A binder for this site on the chemotaxis protein CheX, from a Magnetococcales bacterium, has to cover a β-sheet surface where nonpolar and aromatic side chains lie beside lysines. The chemical problem is to shield the greasy groups from water without leaving the charged ones buried and unpaired. All structures here are predicted, and every binding outcome is computed from those models rather than measured.

Target sequence: MESLQLQLAGLIVESVQEIFSAYLFIDAVPGPVKISALGEVYIPPKTEVLAMVSYHGAFDGGMHLASPEYVACKLSGVFAGVELETLNAEACDAFGELANLIAGGVQTRLMEHHGLGEITLTPPTVSVNGQVNGIYREDLLSVQQYFKFAGGLMFAECFFIPPINESTPSN

Starting 80-residue minibinder: SVKEEVEKLRVEVEDLLEEAKTATKEEKKEIAKEAKEIDKKVKGKLKENKDVDPGFFSDPKIFLQLLQMNLDELEELANQ

Predicted starting complex, target first:
């Protein structure tokens, strides 16, 4: 009976915690959840660093991994095993790979736990300083799950095309 | 700007939390007190500027909830 957004928030928590533990050795503590309201115009996050992975197939939408620049540098550095003090190309690549891993974790859970068919992912893209990642539909639904951990804060967002109402006209 | 000011205050609390992890018991209490003063300042600024985007979060309620998580952790450390 939970909304799809609340269910997705749970999957995001599981994926982020798994990836953070396995690859970063960091305990990600789930924070608050922000759910888009029905009829709200979707606006992509305006953050210092934003990674995006798209979903296609049985689930159409995508994932954002969003953070301040200093957080992205720290996470990317831990992931790559080097100290990164600036958000250079190597750091962006690492941050994108983190986003890809997290998106894959959600993909797997959608397929296994929600019985969805095939879902494919695009390669990650990373934008900095609020640059536009692409064109987003205004009618997307979204959920943002925030996390606290050693080294800072971030959120993961899932955005998706609303389910089409297949109900027949009321008789 | 108010946005930049609030973001700096949030980062300052994060720095205080890191400092507290290796601080003495008396230092932890002083750090927690300082963080509570920063929290009051942030709440005041957001209340006076309801339309200000607090940076990364774009929602003052989310921002304040996460700040409160840091304050709760500091209080816990200060009582160890």
């Amino acid at each position: 009976m939970e909304s799809l957004q609340l269910q997705l928030a749970g999957l995001i928590v599981e994926s982020v915690q798994e990836i953070f533990s396995a690859y970063l050795f960091i305990d990600a503590v789930p924070g608050p959840v922000k759910i888009s309201a029905l009829g709200e115009v979707y606006i992509p996050p305006k953050t210092e660093v934003l990674a995006m992975v798209s979903y296609h197939g049985a689930f159409d939408g995508g994932m954002h991994l969003a953070s301040p620049e200093y957080v992205a540098c720290k996470l990317s550095g831990v992931f790559a095993g080097v100290e990164l003090e600036t958000l250079n190309a190597e750091a962006c690549d690492a941050f994108g790979e983190l986003a890809n891993l997290i998106a894959g974790g959600v993909q797997t859970r959608l397929m296994e736990h929600h019985g969805l068919g095939e879902i494919t992912l695009t390669p990650p893209t990373v934008s900095v300083n609020g640059q536009v990642n692409g064109i987003y539909r205004e009618d997307l639904l979204s959920v943002q799950q925030y996390f606290k951990f050693a080294g800072g804060l971030m959120f993961a967002e899932c955005f998706f095309i609303p389910p089409i109402n297949e109900s027949t006209p009321s008789n | 700007s108010v946005k930049e000011e609030v973001e700096k205050l949030r980062v300052e609390v994060e720095d205080l939390l890191e400092e507290a992890k290796t601080a003495t018991k008396e230092e932890k209490k002083e750090i927690a007190k300082e963080a509570k003063e920063i929290d009051k300042k942030v709440k005041g600024k957001l209340k006076e500027n309801k339309d200000v985007d607090p940076g990364f979060f774009s929602d003052p309620k989310i921002f304040l909830q996460l700040l409160q998580m840091n304050l709760d952790e500091l209080e816990e450390l200060a009582n160890q």

The starting binder rests loop residues Phe56 and Phe57 on target Tyr146 and Leu153. Its helix 3 runs across target Gly31, Pro32 and Lys148, and its Arg10 hydrogen-bonds to target Tyr70. Each step makes one edit to the binder and is compared with the template, meaning the best design so far.

The first step, p.Leu66Gln, replaces a helix 3 leucine that packs against target Pro32, Tyr146 and Leu153. If this edit is introduced, the predicted verdict for binding is impairment. The model no longer places the binder reliably, so no new contacts can be read. This template probably depends on the leucine for nonpolar contact that an amide cannot supply.

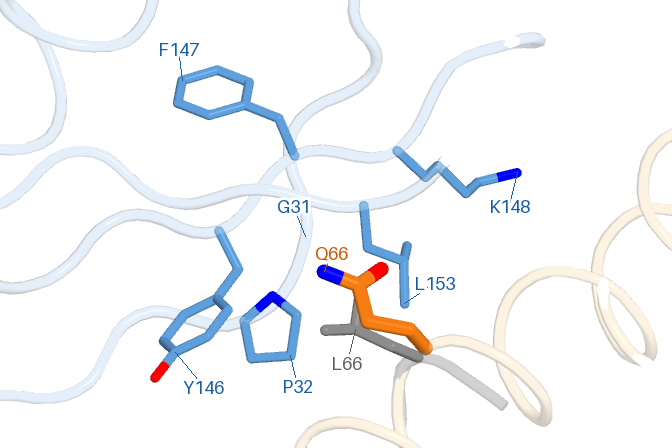
The p.Leu66Gln site with target Pro32, Tyr146, Lys148 and Leu153, showing the old side chain in gray, the new one in orange and target residues in blue. Here and below, any dashes link polar atoms that lie close in one sampled model; the description keeps to bonds found in a majority of the models.

The edit p.Phe56Leu changes a loop residue that touches target Thr47, Ala66, Ser67, Pro68, Tyr146, Leu153, Met154 and Phe155. When it enters the template, predicted binding is essentially unchanged, and Phe56 stays. Leucine gives up target Thr47, Ala66 and Ser67 but holds the rest, and it takes over from binder Phe57 in making a backbone hydrogen bond to target Tyr146. In this setting the smaller hydrophobe seems to cover enough of the patch.

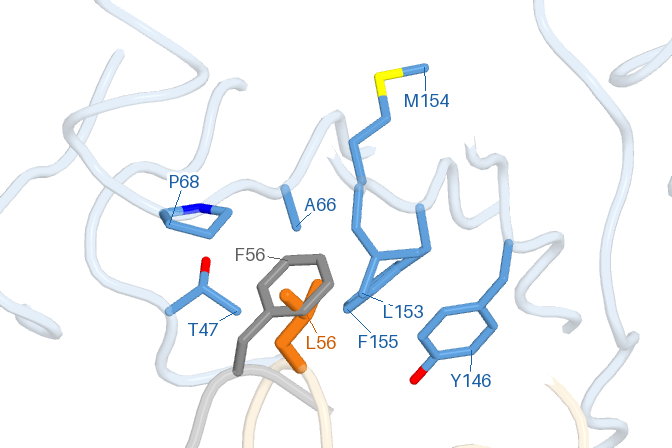
The p.Phe56Leu site with target Thr47, Pro68, Tyr146, Leu153 and Phe155.

In helix 1, p.Glu18Tyr replaces a glutamate that has no persistent contact with the target. For predicted binding the edit is neutral, and it is not kept. The tyrosine finds no lasting partner either, which suggests that the position lies outside the interface.

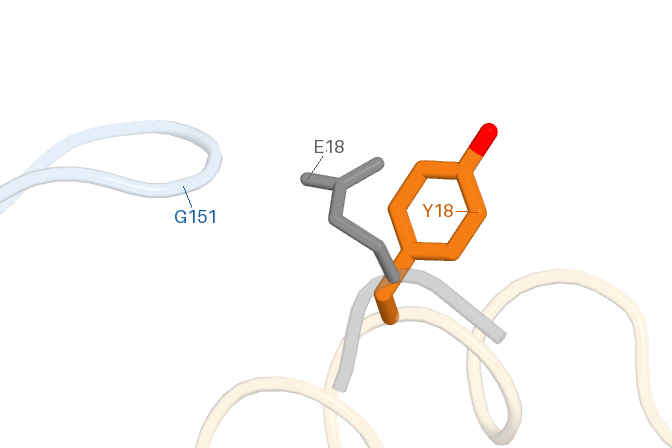
The p.Glu18Tyr site with target Gly151.

Next door, p.Leu17Ala shortens a side chain that only grazes target Lys148. Predicted affinity is flagged as down. The variant has no dependable docked position, and so slight a contact hardly explains this. Leu17 may instead help hold the binder's own helices together.

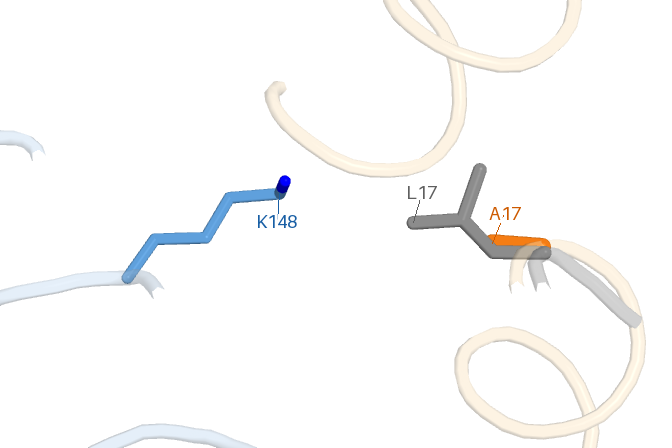
The p.Leu17Ala variant laid onto the earlier design's pose, with target Lys148.

The edit p.Lys50Phe replaces a loop lysine that makes no stable contact with the target. The models suggest that it renders the binder more potent, and the variant becomes the template. Phe50 packs against target Tyr70 and Leu153, probably giving the loop a further nonpolar anchor. That apparently outweighs the packing lost between binder Arg10, Leu66 and Asn70 and target Leu153, Tyr146 and Lys148, respectively.

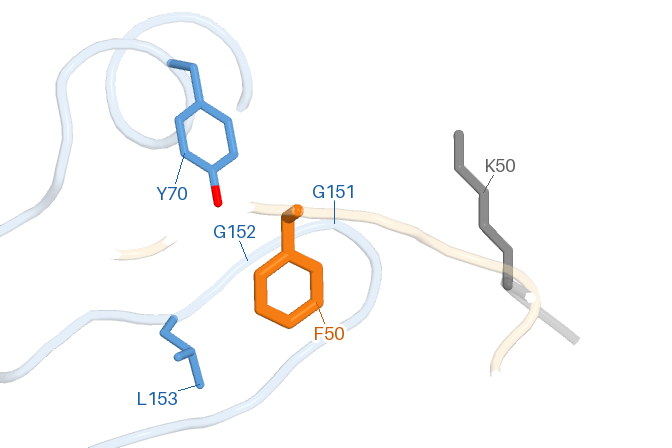
The p.Lys50Phe site, with the old binder laid onto the new pose, and target Tyr70, Gly151, Gly152 and Leu153.

Further along the loop, p.Asp59Glu lengthens an acid that brushes target Lys34. If it is introduced, the computed verdict is no change, and Asp59 stays. Glutamate makes the same marginal contact. Binder Ser58 trades its hydrogen bond to target Lys34 for bonds to target Gln144 and Tyr146, an exchange that seems to bring no net benefit.

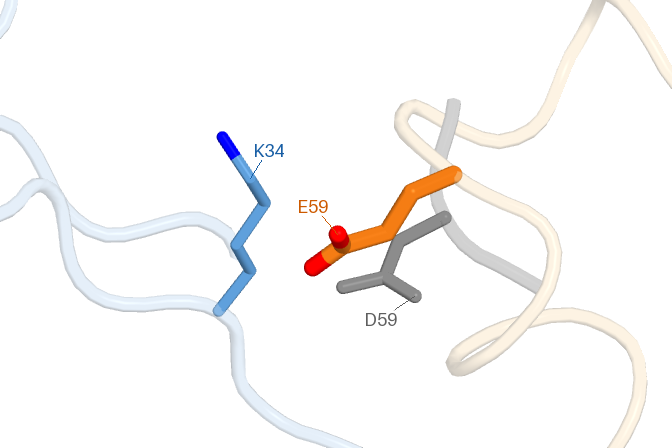
The p.Asp59Glu site with target Lys34.

In helix 3, p.Met69Glu replaces a methionine lying against target Val29, Gly31 and Lys148. When it enters the template, predicted binding is greatly weakened. No credible pose remains. Although the target lysine is close, a carboxylate here would probably have to shed water against a largely nonpolar surface that suits methionine.

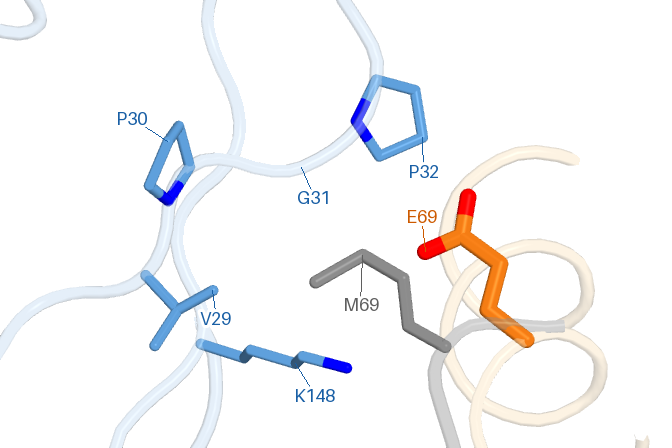
The p.Met69Glu site with target Val29, Gly31, Pro32 and Lys148.

One helical turn earlier, p.Gln65Leu changes a residue that rests on target Pro32. For modelled binding the edit is neutral, and Gln65 is retained. Leucine touches the same proline, while binder Ile62 loses contact with target Lys34. The glutamine's methylene groups may already provide what packing this position can use.

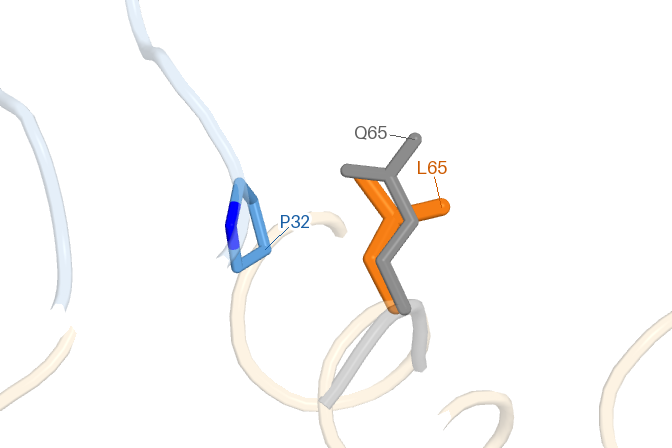
The p.Gln65Leu site with target Pro32.

The edit p.Ile62Lys replaces a helix 3 isoleucine that packs against target Pro32, Lys34 and Tyr146. Predicted affinity is flagged as sharply down. The model cannot settle on a bound arrangement. The likely cause is the exchange of a compact hydrophobe for a positive charge, which would face poor hydration and repulsion from target Lys34.

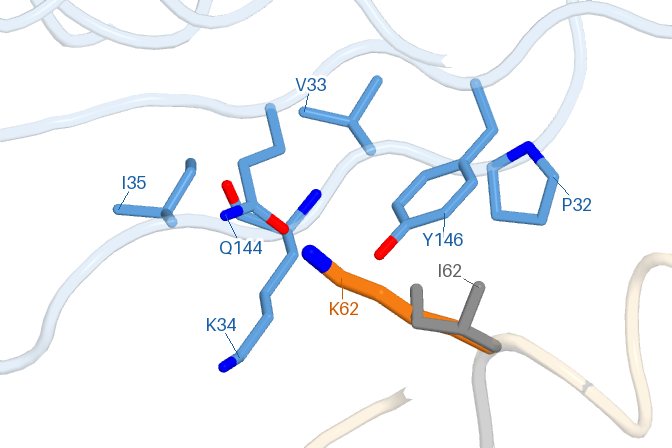
The p.Ile62Lys variant laid onto the earlier design's pose, with target Pro32, Lys34, Gln144 and Tyr146.

Back in the loop, p.Phe57His alters a ring that lies against target Tyr146. By prediction it renders the binder less potent, and Phe57 stays. Histidine still touches that tyrosine, and binder Leu66 regains contact with it, so the contacts do not explain the decline. The smaller, more polar ring may simply gain less from burial.

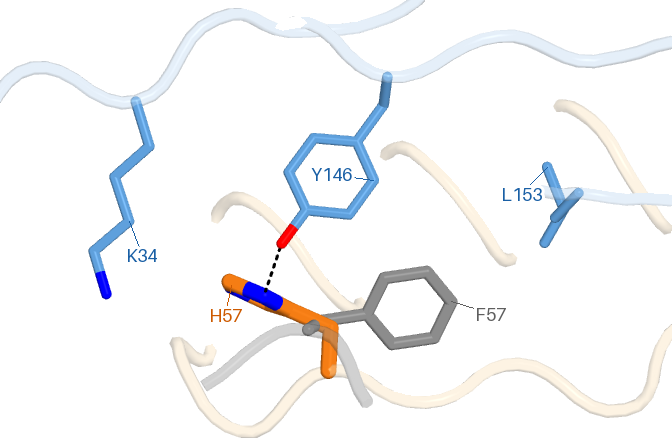
The p.Phe57His site with target Lys34, Tyr146 and Leu153.

The edit p.Val52Thr swaps a methyl for a hydroxyl on a loop residue that packs against target Leu153. If it is introduced, the predicted verdict is impairment. Thr52 has no steady partner on the target, although binder Arg10 returns to target Leu153 and binder Asp59 forms a salt bridge with target Lys34. Because valine and threonine are so similar in shape, the added polarity is the probable cause.

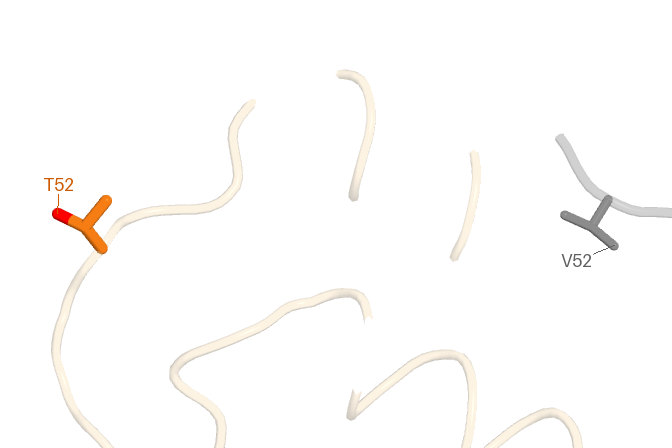
The p.Val52Thr site, with the old binder laid onto the new pose.

In helix 3, p.Asn70Asp replaces an amide that hydrogen-bonds to target Lys148. When it enters the template, predicted binding is improved, and the edit is carried forward alongside Phe50. The hydrogen bond becomes a salt bridge. Aspartate probably suits the position because it adds a complementary charge with almost no change in shape.

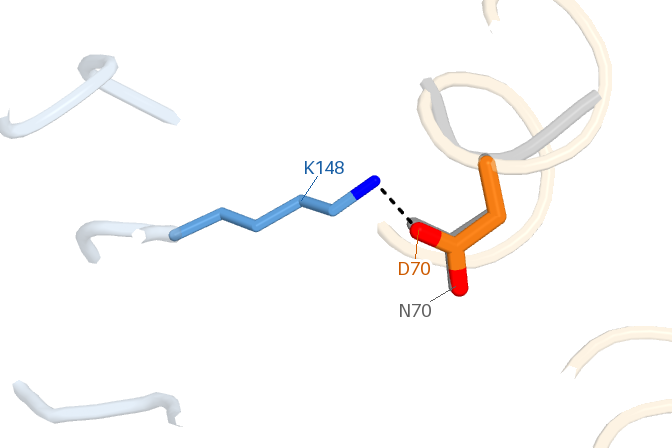
The p.Asn70Asp site with target Lys148.

The edit p.Asp51Phe replaces a loop aspartate in glancing contact with target Tyr70. For predicted binding it is strongly detrimental. The new ring finds no lasting contact, binder Phe50 leaves target Tyr70 and Gly151, and binder Val52 leaves target Leu153, which binder Phe56 now touches. Asp51 may help shape the loop so that its hydrophobic neighbors face the target.

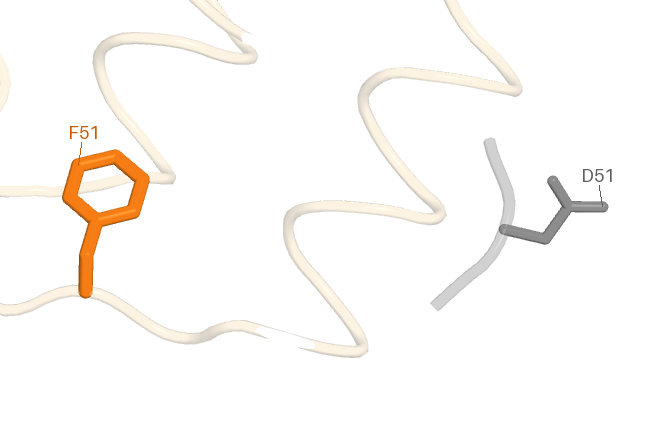
The p.Asp51Phe site, with the old binder laid onto the new pose.

The edit p.Phe56Leu now recurs in the template carrying Phe50 and Asp70, where Phe56 touches target Thr47, Ala66, Ser67, Pro68, Tyr146, Met154 and Phe155. Predicted affinity is flagged as far down. Leucine keeps target Pro68, Met154 and Phe155, adds Leu153 and makes a backbone hydrogen bond to Tyr146, which binder Leu66 also reaches. However, binder Phe50 loses target Tyr70 and Gly151, and binder Val52 loses target Leu153. Since this edit was neutral earlier, the loop may need the ring at position 56 specifically to seat its newer contacts.

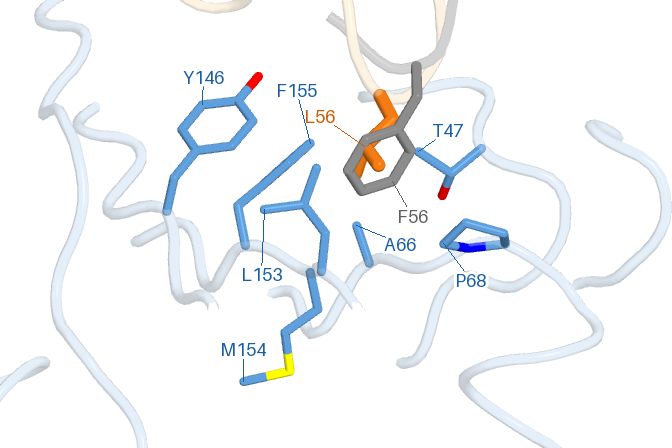
The p.Phe56Leu site with target Thr47, Ala66, Pro68, Tyr146, Leu153 and Phe155.

The edit p.Phe56Trp enlarges the same ring, which spans the patch from target Thr47 to Tyr146 and Phe155. It is expected to render the binder less potent, and Phe56 remains. Tryptophan touches target Thr47, Ser67, Pro68 and Phe155 but misses Ala66, Tyr146 and Met154, and binder Glu73 loses its salt bridge to target Lys148. The indole is probably too bulky to settle as closely as phenylalanine.

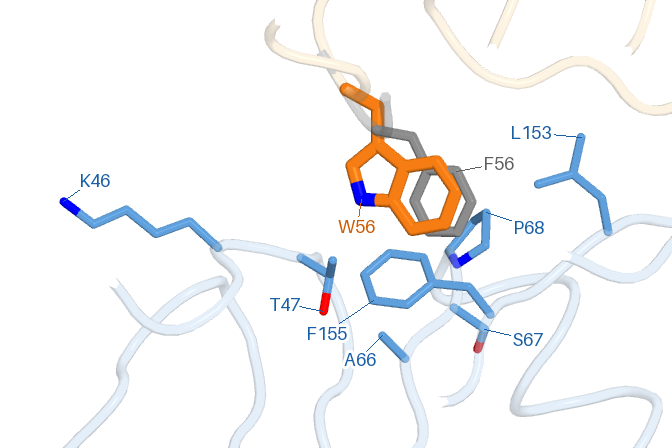
The p.Phe56Trp site with target Thr47, Ala66, Ser67, Pro68 and Phe155.

In helix 3, p.Ile62Val trims a side chain that now contacts target Pro32 and Tyr146. If it is introduced, the computed verdict is no change, and Ile62 is kept. Valine holds both partners and adds target Lys34. Binder Glu48 pairs with target Lys148, and binder Phe50 and Phe56 replace Phe57 on target Leu153. Given the lysine result, nonpolar character seems to matter more here than exact size.

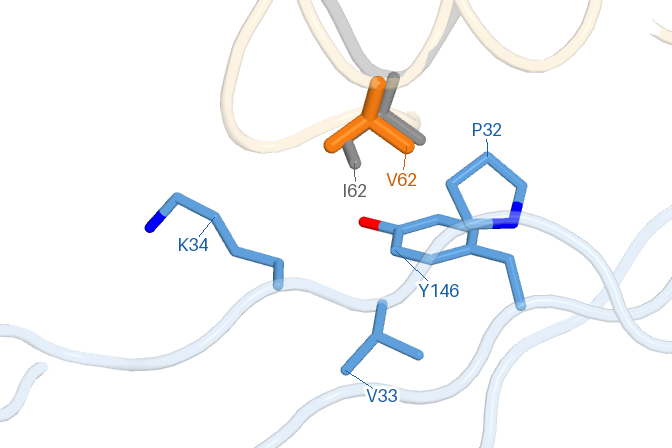
The p.Ile62Val site with target Pro32, Val33, Lys34 and Tyr146.

The edit p.Leu66Gln also recurs, with the leucine now touching target Pro32 and Leu153. When it enters this template, predicted binding is improved, and the edit is kept. Gln66 contacts only target Pro32. Binder Glu48 gains a salt bridge to target Lys148, the backbone of binder Asp51 hydrogen-bonds to target Tyr70, and binder Phe56 packs against target Leu153. The reversal from the first step suggests that Phe50, Asp70 or both make the leucine dispensable, perhaps allowing the loop to settle more favorably.

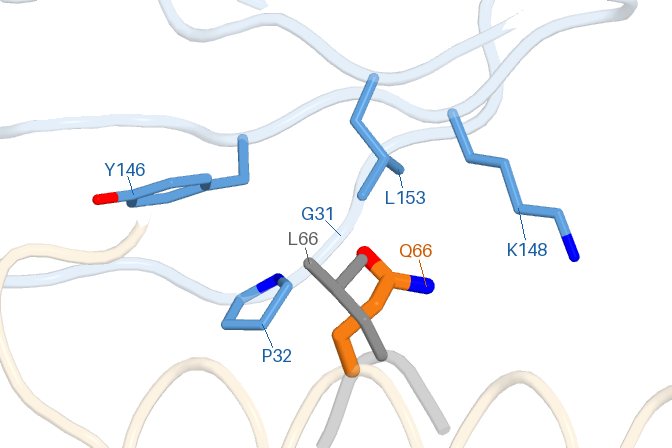
The p.Leu66Gln site with target Gly31, Pro32, Tyr146, Lys148 and Leu153.

The best design overall carries p.Lys50Phe, p.Leu66Gln and p.Asn70Asp. Its interface is modelled with confidence, and its predicted binding is far better than that of the starting binder.

Final sequence: SVKEEVEKLRVEVEDLLEEAKTATKEEKKEIAKEAKEIDKKVKGKLKENFDVDPGFFSDPKIFLQQLQMDLDELEELANQ

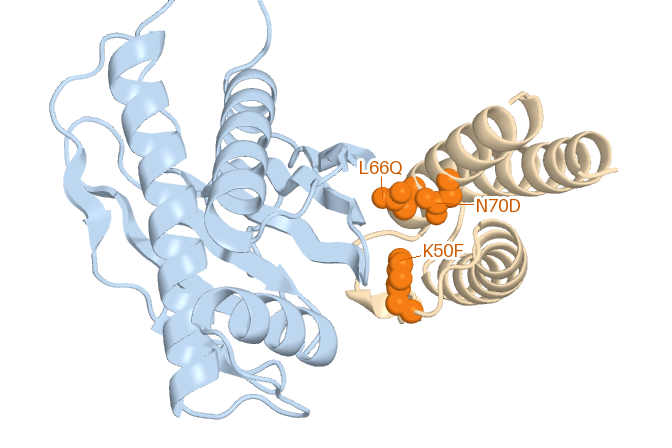
The final complex, with the target in pale blue, the binder in pale orange and the side chains that differ from the start as orange spheres.

The predictions favor a binder that lays a hydrophobic loop across the sheet of CheX. Binder Phe56 fills the patch around target Pro68, Tyr146 and Phe155, while binder Phe50 covers target Tyr70, Gly151 and Gly152. Binder Val52 and Phe57 supply nonpolar contact with target Leu153, with the latter also on Tyr146. Along helix 3, the models favor a branched hydrophobe at position 62 and methionine at 69, near target Pro32. Position 65 accepts glutamine or leucine, whereas glutamine at 66 is favored only in the design that has Phe50 and Asp70. Binder Glu48, Asp70 and Glu73 surround target Lys148 with complementary charge.

The predictions argue against lysine at binder position 62, glutamate at 69, more polar replacements at 52 and 57, phenylalanine in place of Asp51, and shortening Leu17 to alanine. Once Phe50 and Asp70 are present, they also disfavor both the smaller leucine and the larger tryptophan at position 56.